The starting design is an antibody Fv modelled against a bacterial ABM domain-containing protein, where it sits across a helix and the adjoining loops.

Target: MFARVITVHAQPGKIDEAATVYRDSIIPAAKNQKGFKDAMLLTDPVTGKGISVTLWETEADQKASEASGYVSQQLAKIVPLLAGPPVRESFVVSAKG

Starting design: VH: QVQLTESGPGLVAPSQSLSITCTVSGFDFTGAMFHWVRQPPGKGLEWLVVIWGSGSTYYNSALKSRLSISKDNSKSQVFLKMNSLQTDDTAMYYCARRDYMDYWGQGTTLTVSS VL: DIELTQSPATLSVTPGDSVSLSCRASQSEFQFYHWYQQKSHESPRLLIKYTSTLHSGIPSRFSGSGSGTDFTLSINSVETEDFGMYFCQQADFSGSTFGGGTKLEIK

A model of the two together, with the target as the first chain:
Amino acid sequence: MFARVITVHAQPGKIDEAATVYRDSIIPAAKNQKGFKDAMLLTDPVTGKGISVTLWETEADQKASEASGYVSQQLAKIVPLLAGPPVRESFVVSAKG
Amino acid sequence: QVQLTESGPGLVAPSQSLSITCTVSGFDFTGAMFHWVRQPPGKGLEWLVVIWGSGSTYYNSALKSRLSISKDNSKSQVFLKMNSLQTDDTAMYYCARRDYMDYWGQGTTLTVSS
Amino acid sequence: DIELTQSPATLSVTPGDSVSLSCRASQSEFQFYHWYQQKSHESPRLLIKYTSTLHSGIPSRFSGSGSGTDFTLSINSVETEDFGMYFCQQADFSGSTFGGGTKLEIK
Repeated sequence: MFARVITVHAQPGKIDEAATVYRDSIIPAAKNQKGFKDAMLLTDPVTGKGISVTLWETEADQKASEASGYVSQQLAKIVPLLAGPPVRESFVVSAKG
Repeated sequence: QVQLTESGPGLVAPSQSLSITCTVSGFDFTGAMFHWVRQPPGKGLEWLVVIWGSGSTYYNSALKSRLSISKDNSKSQVFLKMNSLQTDDTAMYYCARRDYMDYWGQGTTLTVSS
Repeated sequence: DIELTQSPATLSVTPGDSVSLSCRASQSEFQFYHWYQQKSHESPRLLIKYTSTLHSGIPSRFSGSGSGTDFTLSINSVETEDFGMYFCQQADFSGSTFGGGTKLEIK
């Protein structure tokens, strides 16, 4: 199982709106992707920092979602709310509880 | 209402430096993203540089050595500096906001001539 | 180093015609595409953002489409106010490139 981690920083006062977009639009779209397993968004409302963690069954499924333009389409929904560029990282899920 | 207004020197000699200012009003400046874009007479648009609300900056690679961008949150101003001006730097200079530049200033003309 | 090729360079039409303007990227690594109109002596005006999203206040006769490296701006039933220059833009988080433009002119 593989994870894509995207770290963002929202503009002042915009983190709650970004979280709403994540819940109402980004998560539903993710559920239609091959190999999608789970998603969570972590936020710090004081700093406006957000961390999106999405879980994928295989590395191939995760990479296909990036190559297809799916990730860019989801990021387009929140880029207007951001104060800085998103940072994307990939991980193997080595342990999960 | 959102407004961006560029101001600059108009005419400069070759080898001098350009300093132009974009003054912004009508929205929250501090977290917003701004671009500089230029247009030589009768030609297309050339992207120059972006500054994110965080202060992160990215430059057109062909011009990076001559460009700098900065901002002053307290004045709601974005600044462009360009060194070692040449006659082919003659253009209209625009500032614009956001990644999909939804608001543009009216531009300021720079003529580089001896 | 991404190049955007817009075609045709000039498109001559009669009001009421429907047209398509092409934008082709040399690579697919940039991920956001936007379209702008520029009339004589004016600043550019955003028409379409993120390939196909119509910007607020833009007439519905404008539409955008595309994927990969090939993108299209369509104008259904061109009006006299639509004549001018059209630019596509490719952007990512670290930079941007504009196409060379297409001039839409009256036949």

Binder residues carry HC or LC, for heavy or light chain, and are numbered sequentially along each chain; unprefixed residues are the target's. All structures and effects described here come from computation, not experiment.

The heavy chain mainly holds the loops. HC Trp52 lies against Ala83, Gly84 and Pro85, and HC Tyr58 against Pro85. The backbones of HC Gly53 and HC Ser54 hydrogen-bond to that of Ala83, while HC Gly31 makes a backbone hydrogen bond to Gln11. Along the helix, HC Asp99 meets Val79, LC Phe32 covers Ser72, Leu75 and Ala76, and LC Tyr50 touches Ala76. LC Phe93 bridges helix and loop, from Leu75 to Pro85 and Pro86.

For HC Gly31Asn + LC Phe32Tyr, the predicted verdict is neutral, and the starting design stays. HC Asn31 trades the hydrogen bond to Gln11 for packing against Gln11 and Pro12. LC Tyr32 keeps Ser72 and Ala76 but lets go of Leu75. HC Trp52 also loses Ala83 and HC Asp99 loses Val79, so gains and losses may cancel.

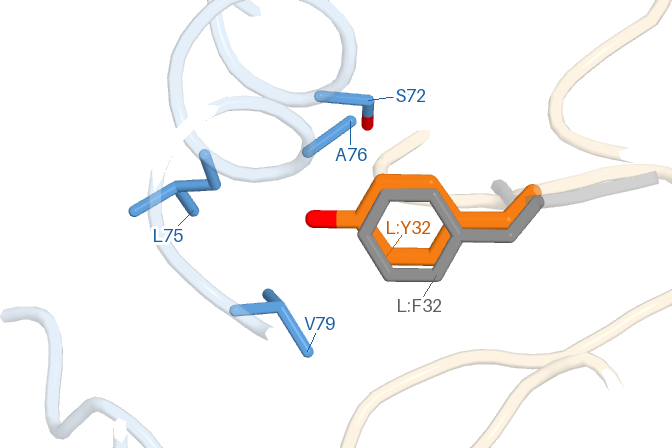
LC Phe32Tyr beside Ser72, Leu75, Ala76 and Val79, with the old side chain gray, the new one orange and target residues blue. The close-ups each come from a single predicted structure, whose polar contacts are dashed; the text follows the consensus of the predictions, so the two can differ.

Following LC Phe32Thr + LC Phe93Leu, the complex is predicted to be less stable, and the mutant is dropped. LC Thr32 only grazes Ser72, and LC Leu93 keeps just Pro86. Both rings had reached Leu75, and the smaller side chains probably leave that hydrophobic surface poorly covered.

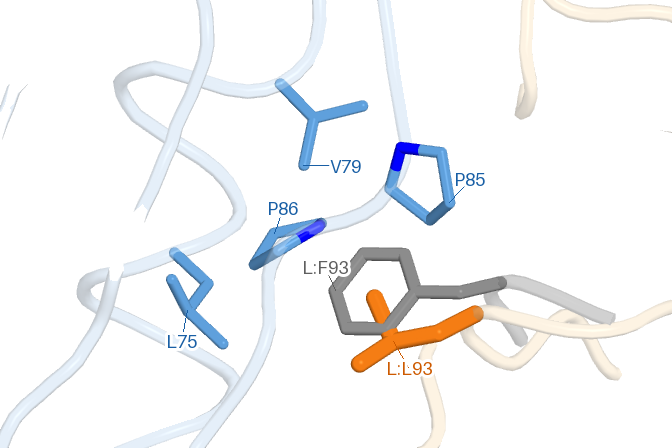
LC Phe93Leu with Leu75, Val79, Pro85 and Pro86.

Against the starting design, the HC Ser54Asn + HC Asp99Phe + LC Phe32Tyr mutant wins on predicted affinity and becomes the best design so far. HC Asn54 keeps the backbone bond to Ala83 and adds packing there. HC Phe99 offers Val79 a nonpolar partner in place of a charge, a more natural match. LC Tyr32 again gives up Leu75, but now hydrogen-bonds to the Ser72 backbone. The credit cannot be divided among the three.

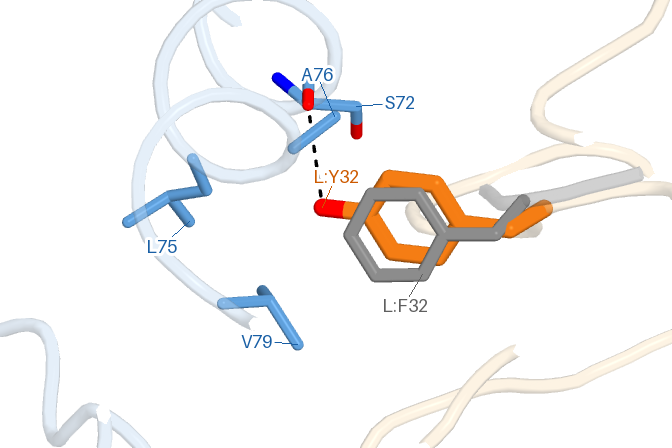
LC Phe32Tyr with Ser72, Leu75, Ala76 and Val79.

HC Trp52Phe + LC Tyr32Phe, compared with the best design so far, is predicted to reduce affinity and is set aside. The smaller HC Phe52 holds Gly84 and Pro85 but not Ala83. Without a hydroxyl, LC Phe32 loses the bond to Ser72, and it shifts from Ala76 to Leu75, which LC Phe93 releases. New packing of HC Ser56 on Pro85 apparently does not compensate.

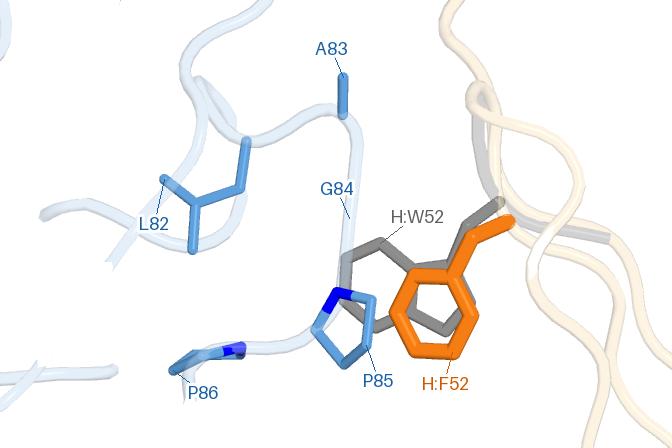
HC Trp52Phe with the loop from Leu82 to Pro86.

With HC Ala32Thr + HC Tyr58Asn + LC Phe93Ile, predicted affinity is greatly diminished, and none is kept. HC Ala32 only brushed Gln11, and threonine makes no lasting contact. HC Asn58 leaves Pro85, though HC Ser56 picks it up. LC Phe93, which in the best design so far spans Leu75, Val79 and Pro86, gives way to an isoleucine reaching only Pro86. Aromatic faces pack well on proline rings and aliphatic side chains, so removing both is a plausible cause.

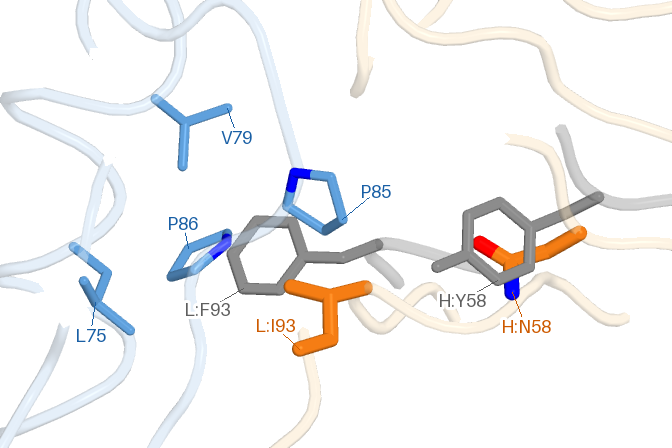
LC Phe93Ile and HC Tyr58Asn with Leu75, Val79, Pro85 and Pro86.

The computed verdict on LC Phe30Tyr + LC Tyr32Ser is a large loss, so it is discarded. LC Phe30 had rested against Val71 and Arg88, and LC Tyr32 against Ser72 and Ala76. Neither replacement keeps a steady contact. Serine has a hydroxyl too, but presumably lacks the reach to deliver it to Ser72.

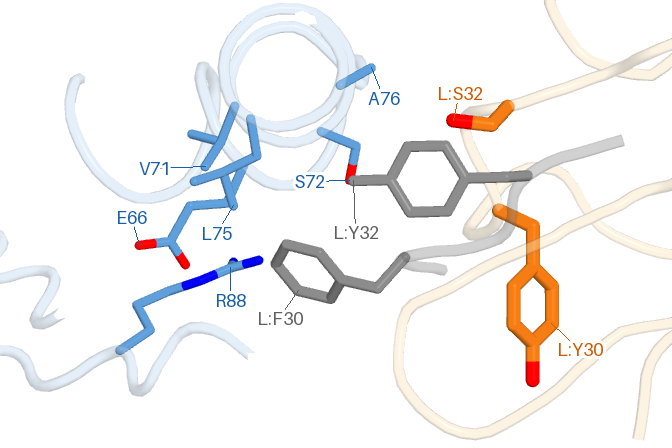
LC Phe30Tyr and LC Tyr32Ser with Glu66, Val71, Ser72, Leu75, Ala76 and Arg88.

After HC Gly53Phe + HC Asn54Met + LC Tyr32Leu, the modelled complex is less stable, and the mutant is not retained. HC Phe53 packs against Pro12 and Ala83 but forfeits its backbone bond. HC Met54 keeps its own and reaches His9. LC Leu32 touches only Ser72, whose hydrogen bond is now with the LC Gln31 backbone. The added bulk seems not to repay what is lost at Ala83 and Ala76.

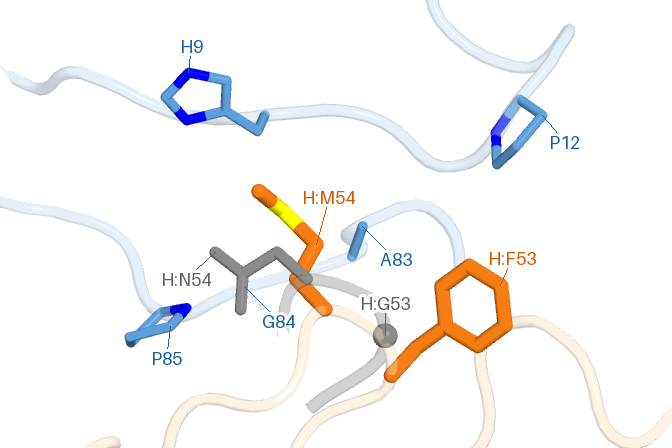
HC Asn54Met and HC Gly53Phe with His9, Pro12, Ala83, Gly84 and Pro85.

Against the best design so far, HC Asn54Tyr + HC Tyr58Arg + LC Tyr32Val loses on predicted affinity and goes no further. HC Tyr54 spreads over Gln11, Pro12 and Ala83 but gives up the backbone bond. HC Arg58 scarcely meets Pro85, and LC Val32 retains only packing on Ser72. Any of these losses could contribute.

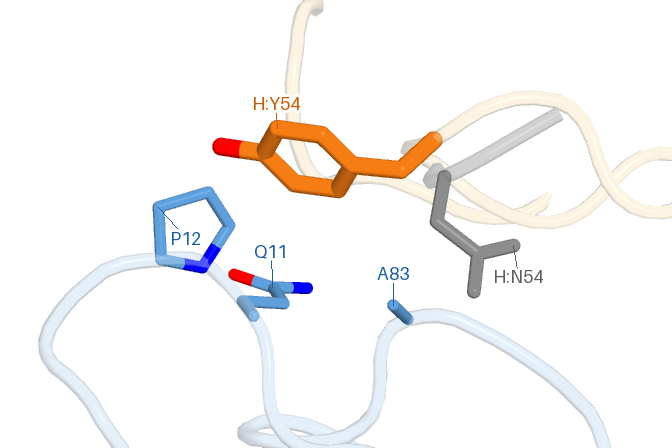
HC Asn54Tyr with Gln11, Pro12 and Ala83, the old binder laid onto the new pose.

HC Gly31Asn + HC Ser56Thr is predicted to enhance affinity, and this mutant becomes the best design so far. HC Asn31 again exchanges a hydrogen bond for packing on Gln11. With an extra methyl group, HC Thr56 settles against Pro85, which serine only skimmed, although HC Phe99 loosens from Val79. Threonine is a tempting explanation, but HC Gly31Asn's earlier neutral result came with a different partner and background, so neither mutation is isolated.

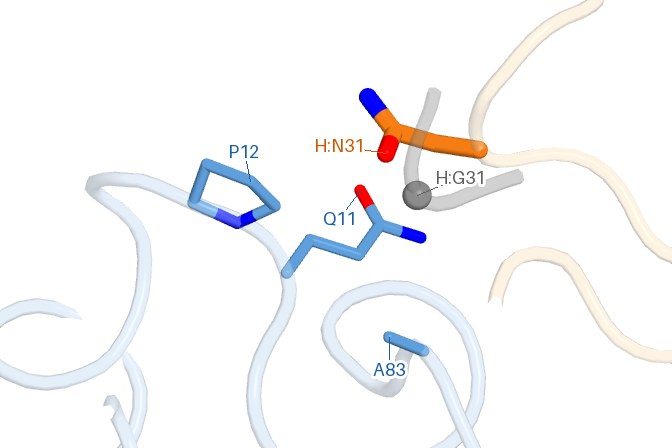
HC Gly31Asn with Gln11, Pro12 and Ala83.

For HC Phe99Tyr + LC Phe30Tyr, predicted affinity falls sharply, and both phenylalanines stay. HC Tyr99 regains Val79, while LC Tyr30 keeps Val71 and Arg88 and swaps Glu66 for Ser72. These contacts do not explain the drop. Burying a hydroxyl without a hydrogen-bond partner is one possible cost.

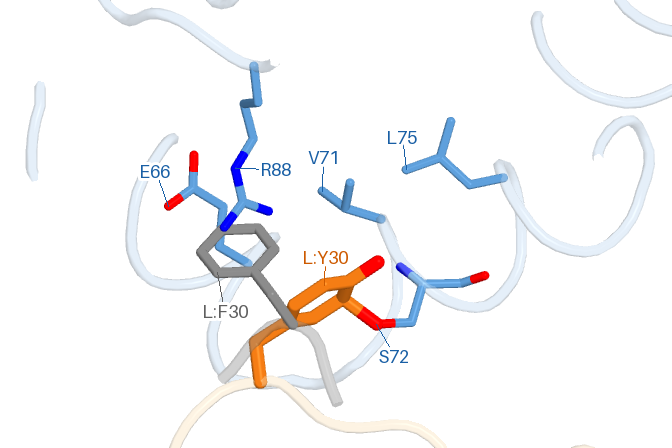
LC Phe30Tyr with Glu66, Val71, Ser72, Leu75 and Arg88.

HC Gly53Met + HC Thr56Leu comes out as a predicted loss and is left behind. HC Leu56 packs on Pro85 as threonine did. HC Met53 touches Gln11, Leu82 and Ala83 but, like phenylalanine before it, loses the backbone bond. A large side chain here may keep the two backbones from pairing.

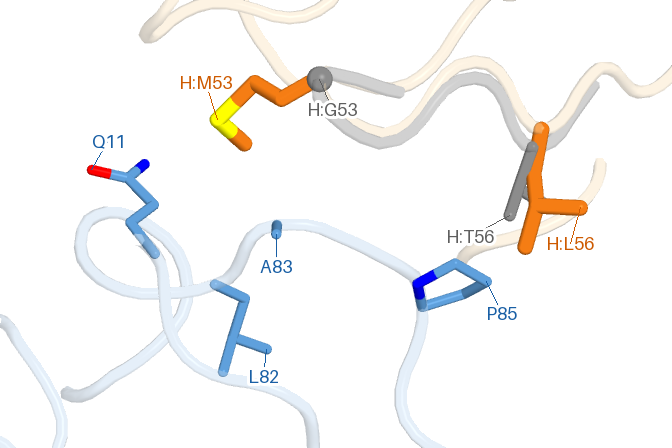
HC Gly53Met and HC Thr56Leu with Gln11, Leu82, Ala83 and Pro85.

Following HC Trp52Leu + LC Glu29Met, the complex is predicted to be far less stable, and the mutant is dropped. No reliable binding arrangement emerges, so new contacts cannot be read. LC Glu29 had only grazed Ala67, whereas HC Trp52 covered Gly84 and Pro85. Glycine leaves the backbone exposed to a broad, flat ring, which makes the tryptophan the likelier loss.

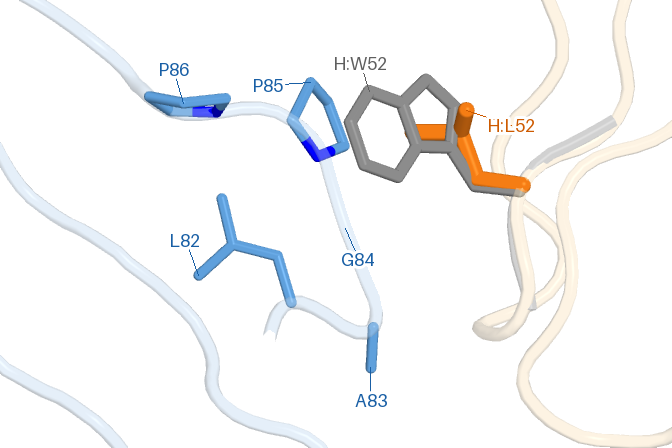
HC Trp52Leu with Leu82 through Pro86, the mutant laid onto the earlier design's pose.

The HC Gly53Ala + LC Asp92Thr mutant beats the best design so far on predicted affinity and takes its place. Alanine appears small enough to pack on Ala83 while preserving the backbone bond. LC position 92 has no steady target contact before or after, though removing its charge could act indirectly. Elsewhere, HC Asn31 recovers the bond to Gln11, HC Phe99 returns to Val79, and LC Glu29 forms a salt bridge with Arg88. Either mutation could lie behind these shifts.

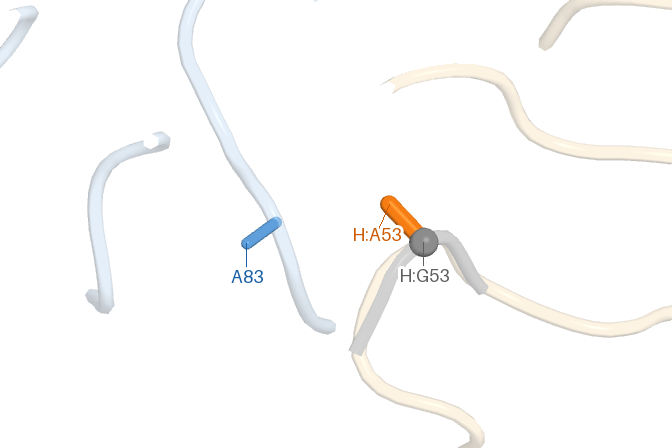
HC Gly53Ala beside Ala83.

HC Phe99Met + LC Phe93Ile is expected to reduce affinity greatly and is not kept. HC Met99 hardly reaches Val79, and LC Ile93 sits on Pro85 and Pro86, away from Leu75 and Val79. Both replacements are hydrophobic, which suggests that this part of the helix also demands shape and reach.

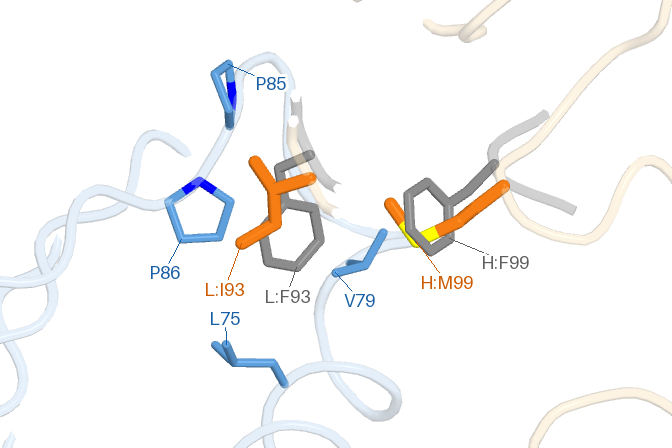
LC Phe93Ile and HC Phe99Met with Leu75, Val79, Pro85 and Pro86.

With HC Asn31Gly + HC Trp52His + HC Asn54Tyr, computed affinity is greatly diminished, and the mutant is discarded. The original residues held Gln11 and the stretch from Ala83 to Pro85; the mutant finds no dependable placement. Histidine is smaller and more polar than tryptophan, and HC Tyr54 lacked its backbone bond earlier, so both are suspects.

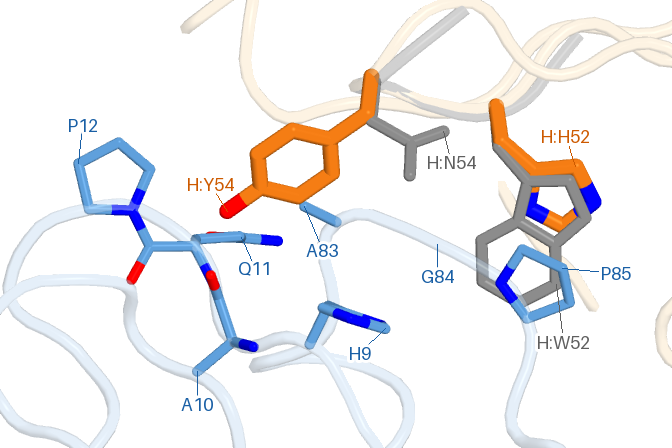
HC Trp52His and HC Asn54Tyr with His9 through Pro12 and Ala83 through Pro85, the mutant laid onto the earlier design's pose.

The predicted verdict on HC Trp52Gln + HC Ala53Met + LC Phe30Leu is a large loss, and it is set aside. Its position on the target is too uncertain to assign contacts. It removes the rings covering Gly84 and Pro85 on one side and Val71 and Arg88 on the other, and brings back bulk beside Ala83, so several supports may fail together.

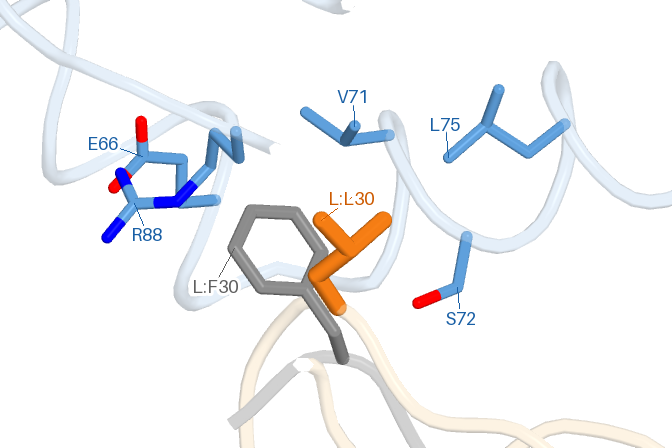
LC Phe30Leu with Glu66, Val71, Ser72, Leu75 and Arg88.

After HC Trp52Met + HC Tyr58Trp, the modelled complex is much less stable, and neither mutation is kept. Both original rings lay against Pro85, and again no trustworthy arrangement is found. A larger ring at HC position 58 does not appear to stand in for HC Trp52, and may itself fit poorly.

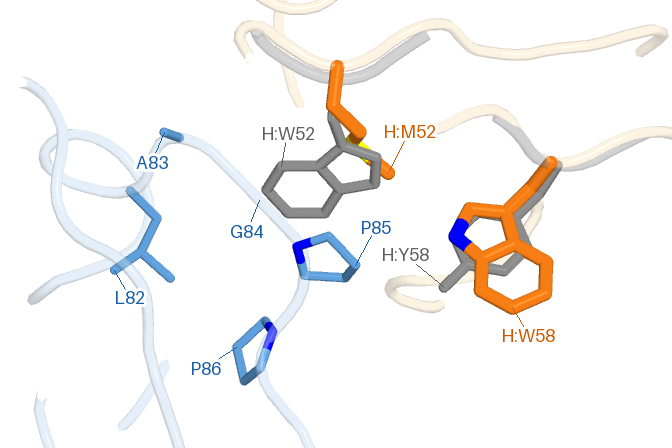
HC Trp52Met and HC Tyr58Trp with Leu82 through Pro86, the mutant laid onto the earlier design's pose.

Against the best design so far, HC Phe99Leu + LC Phe93Trp loses heavily on predicted affinity and is dropped. HC Leu99 slips off Val79, while LC Trp93 keeps Leu75, Val79 and Pro86. The visible loss is at the leucine, though the larger tryptophan could carry a cost that its contacts do not reveal.

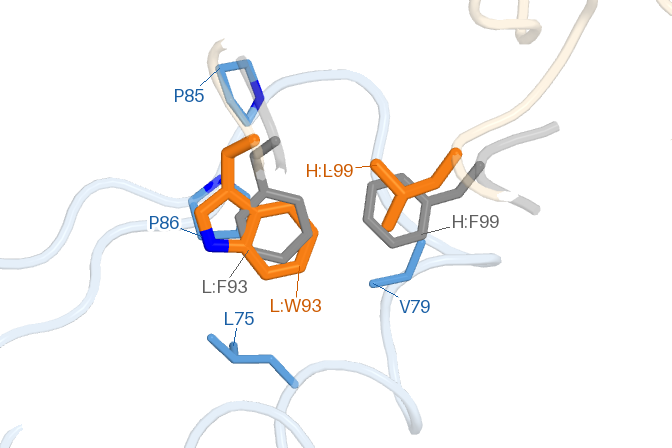
LC Phe93Trp and HC Phe99Leu with Leu75, Val79, Pro85 and Pro86.

The best design overall carries HC Gly31Asn + HC Gly53Ala + HC Ser54Asn + HC Ser56Thr + HC Asp99Phe + LC Phe32Tyr + LC Asp92Thr. It is predicted to bind far better than the start, with a confidently modelled interface.

Final design: VH: QVQLTESGPGLVAPSQSLSITCTVSGFDFTNAMFHWVRQPPGKGLEWLVVIWANGTTYYNSALKSRLSISKDNSKSQVFLKMNSLQTDDTAMYYCARRFYMDYWGQGTTLTVSS VL: DIELTQSPATLSVTPGDSVSLSCRASQSEFQYYHWYQQKSHESPRLLIKYTSTLHSGIPSRFSGSGSGTDFTLSINSVETEDFGMYFCQQATFSGSTFGGGTKLEIK

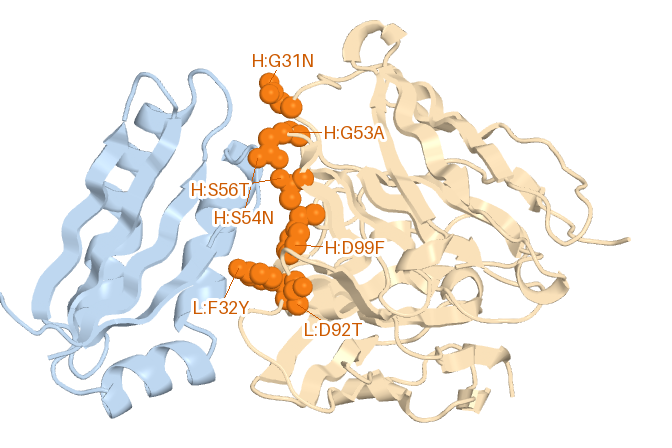
The whole final complex, with the target pale blue, the binder pale orange and side chains that differ from the start as orange spheres.

On the target's loop from Ala83 to Pro86, the predictions favor aromatic cover and close backbone pairing. That means tryptophan at HC 52 and tyrosine at HC 58, with threonine at HC 56 against Pro85. Alanine at HC 53 and asparagine at HC 54 add packing while keeping their bonds to Ala83, and asparagine at HC 31 engages nearby Gln11.

On the helix, they favor phenylalanine at LC 93 and HC 99 for Leu75 and Val79, and tyrosine at LC 32 to cover Ala76 and bond to Ser72. LC Phe30 covers Val71 and Arg88, with LC Glu29 supplying the opposite charge for the arginine. LC Tyr50 also rests on Ala76 but was never varied.

The predictions disfavor replacing HC Trp52, shrinking the other contact rings, turning LC Phe30 or HC Phe99 into tyrosine, and adding bulk that costs a backbone bond to Ala83. Because every mutant combined mutations, these are patterns rather than isolated effects. Together they favor keeping the aromatic contacts and making small additions around them that leave the backbone pairing intact.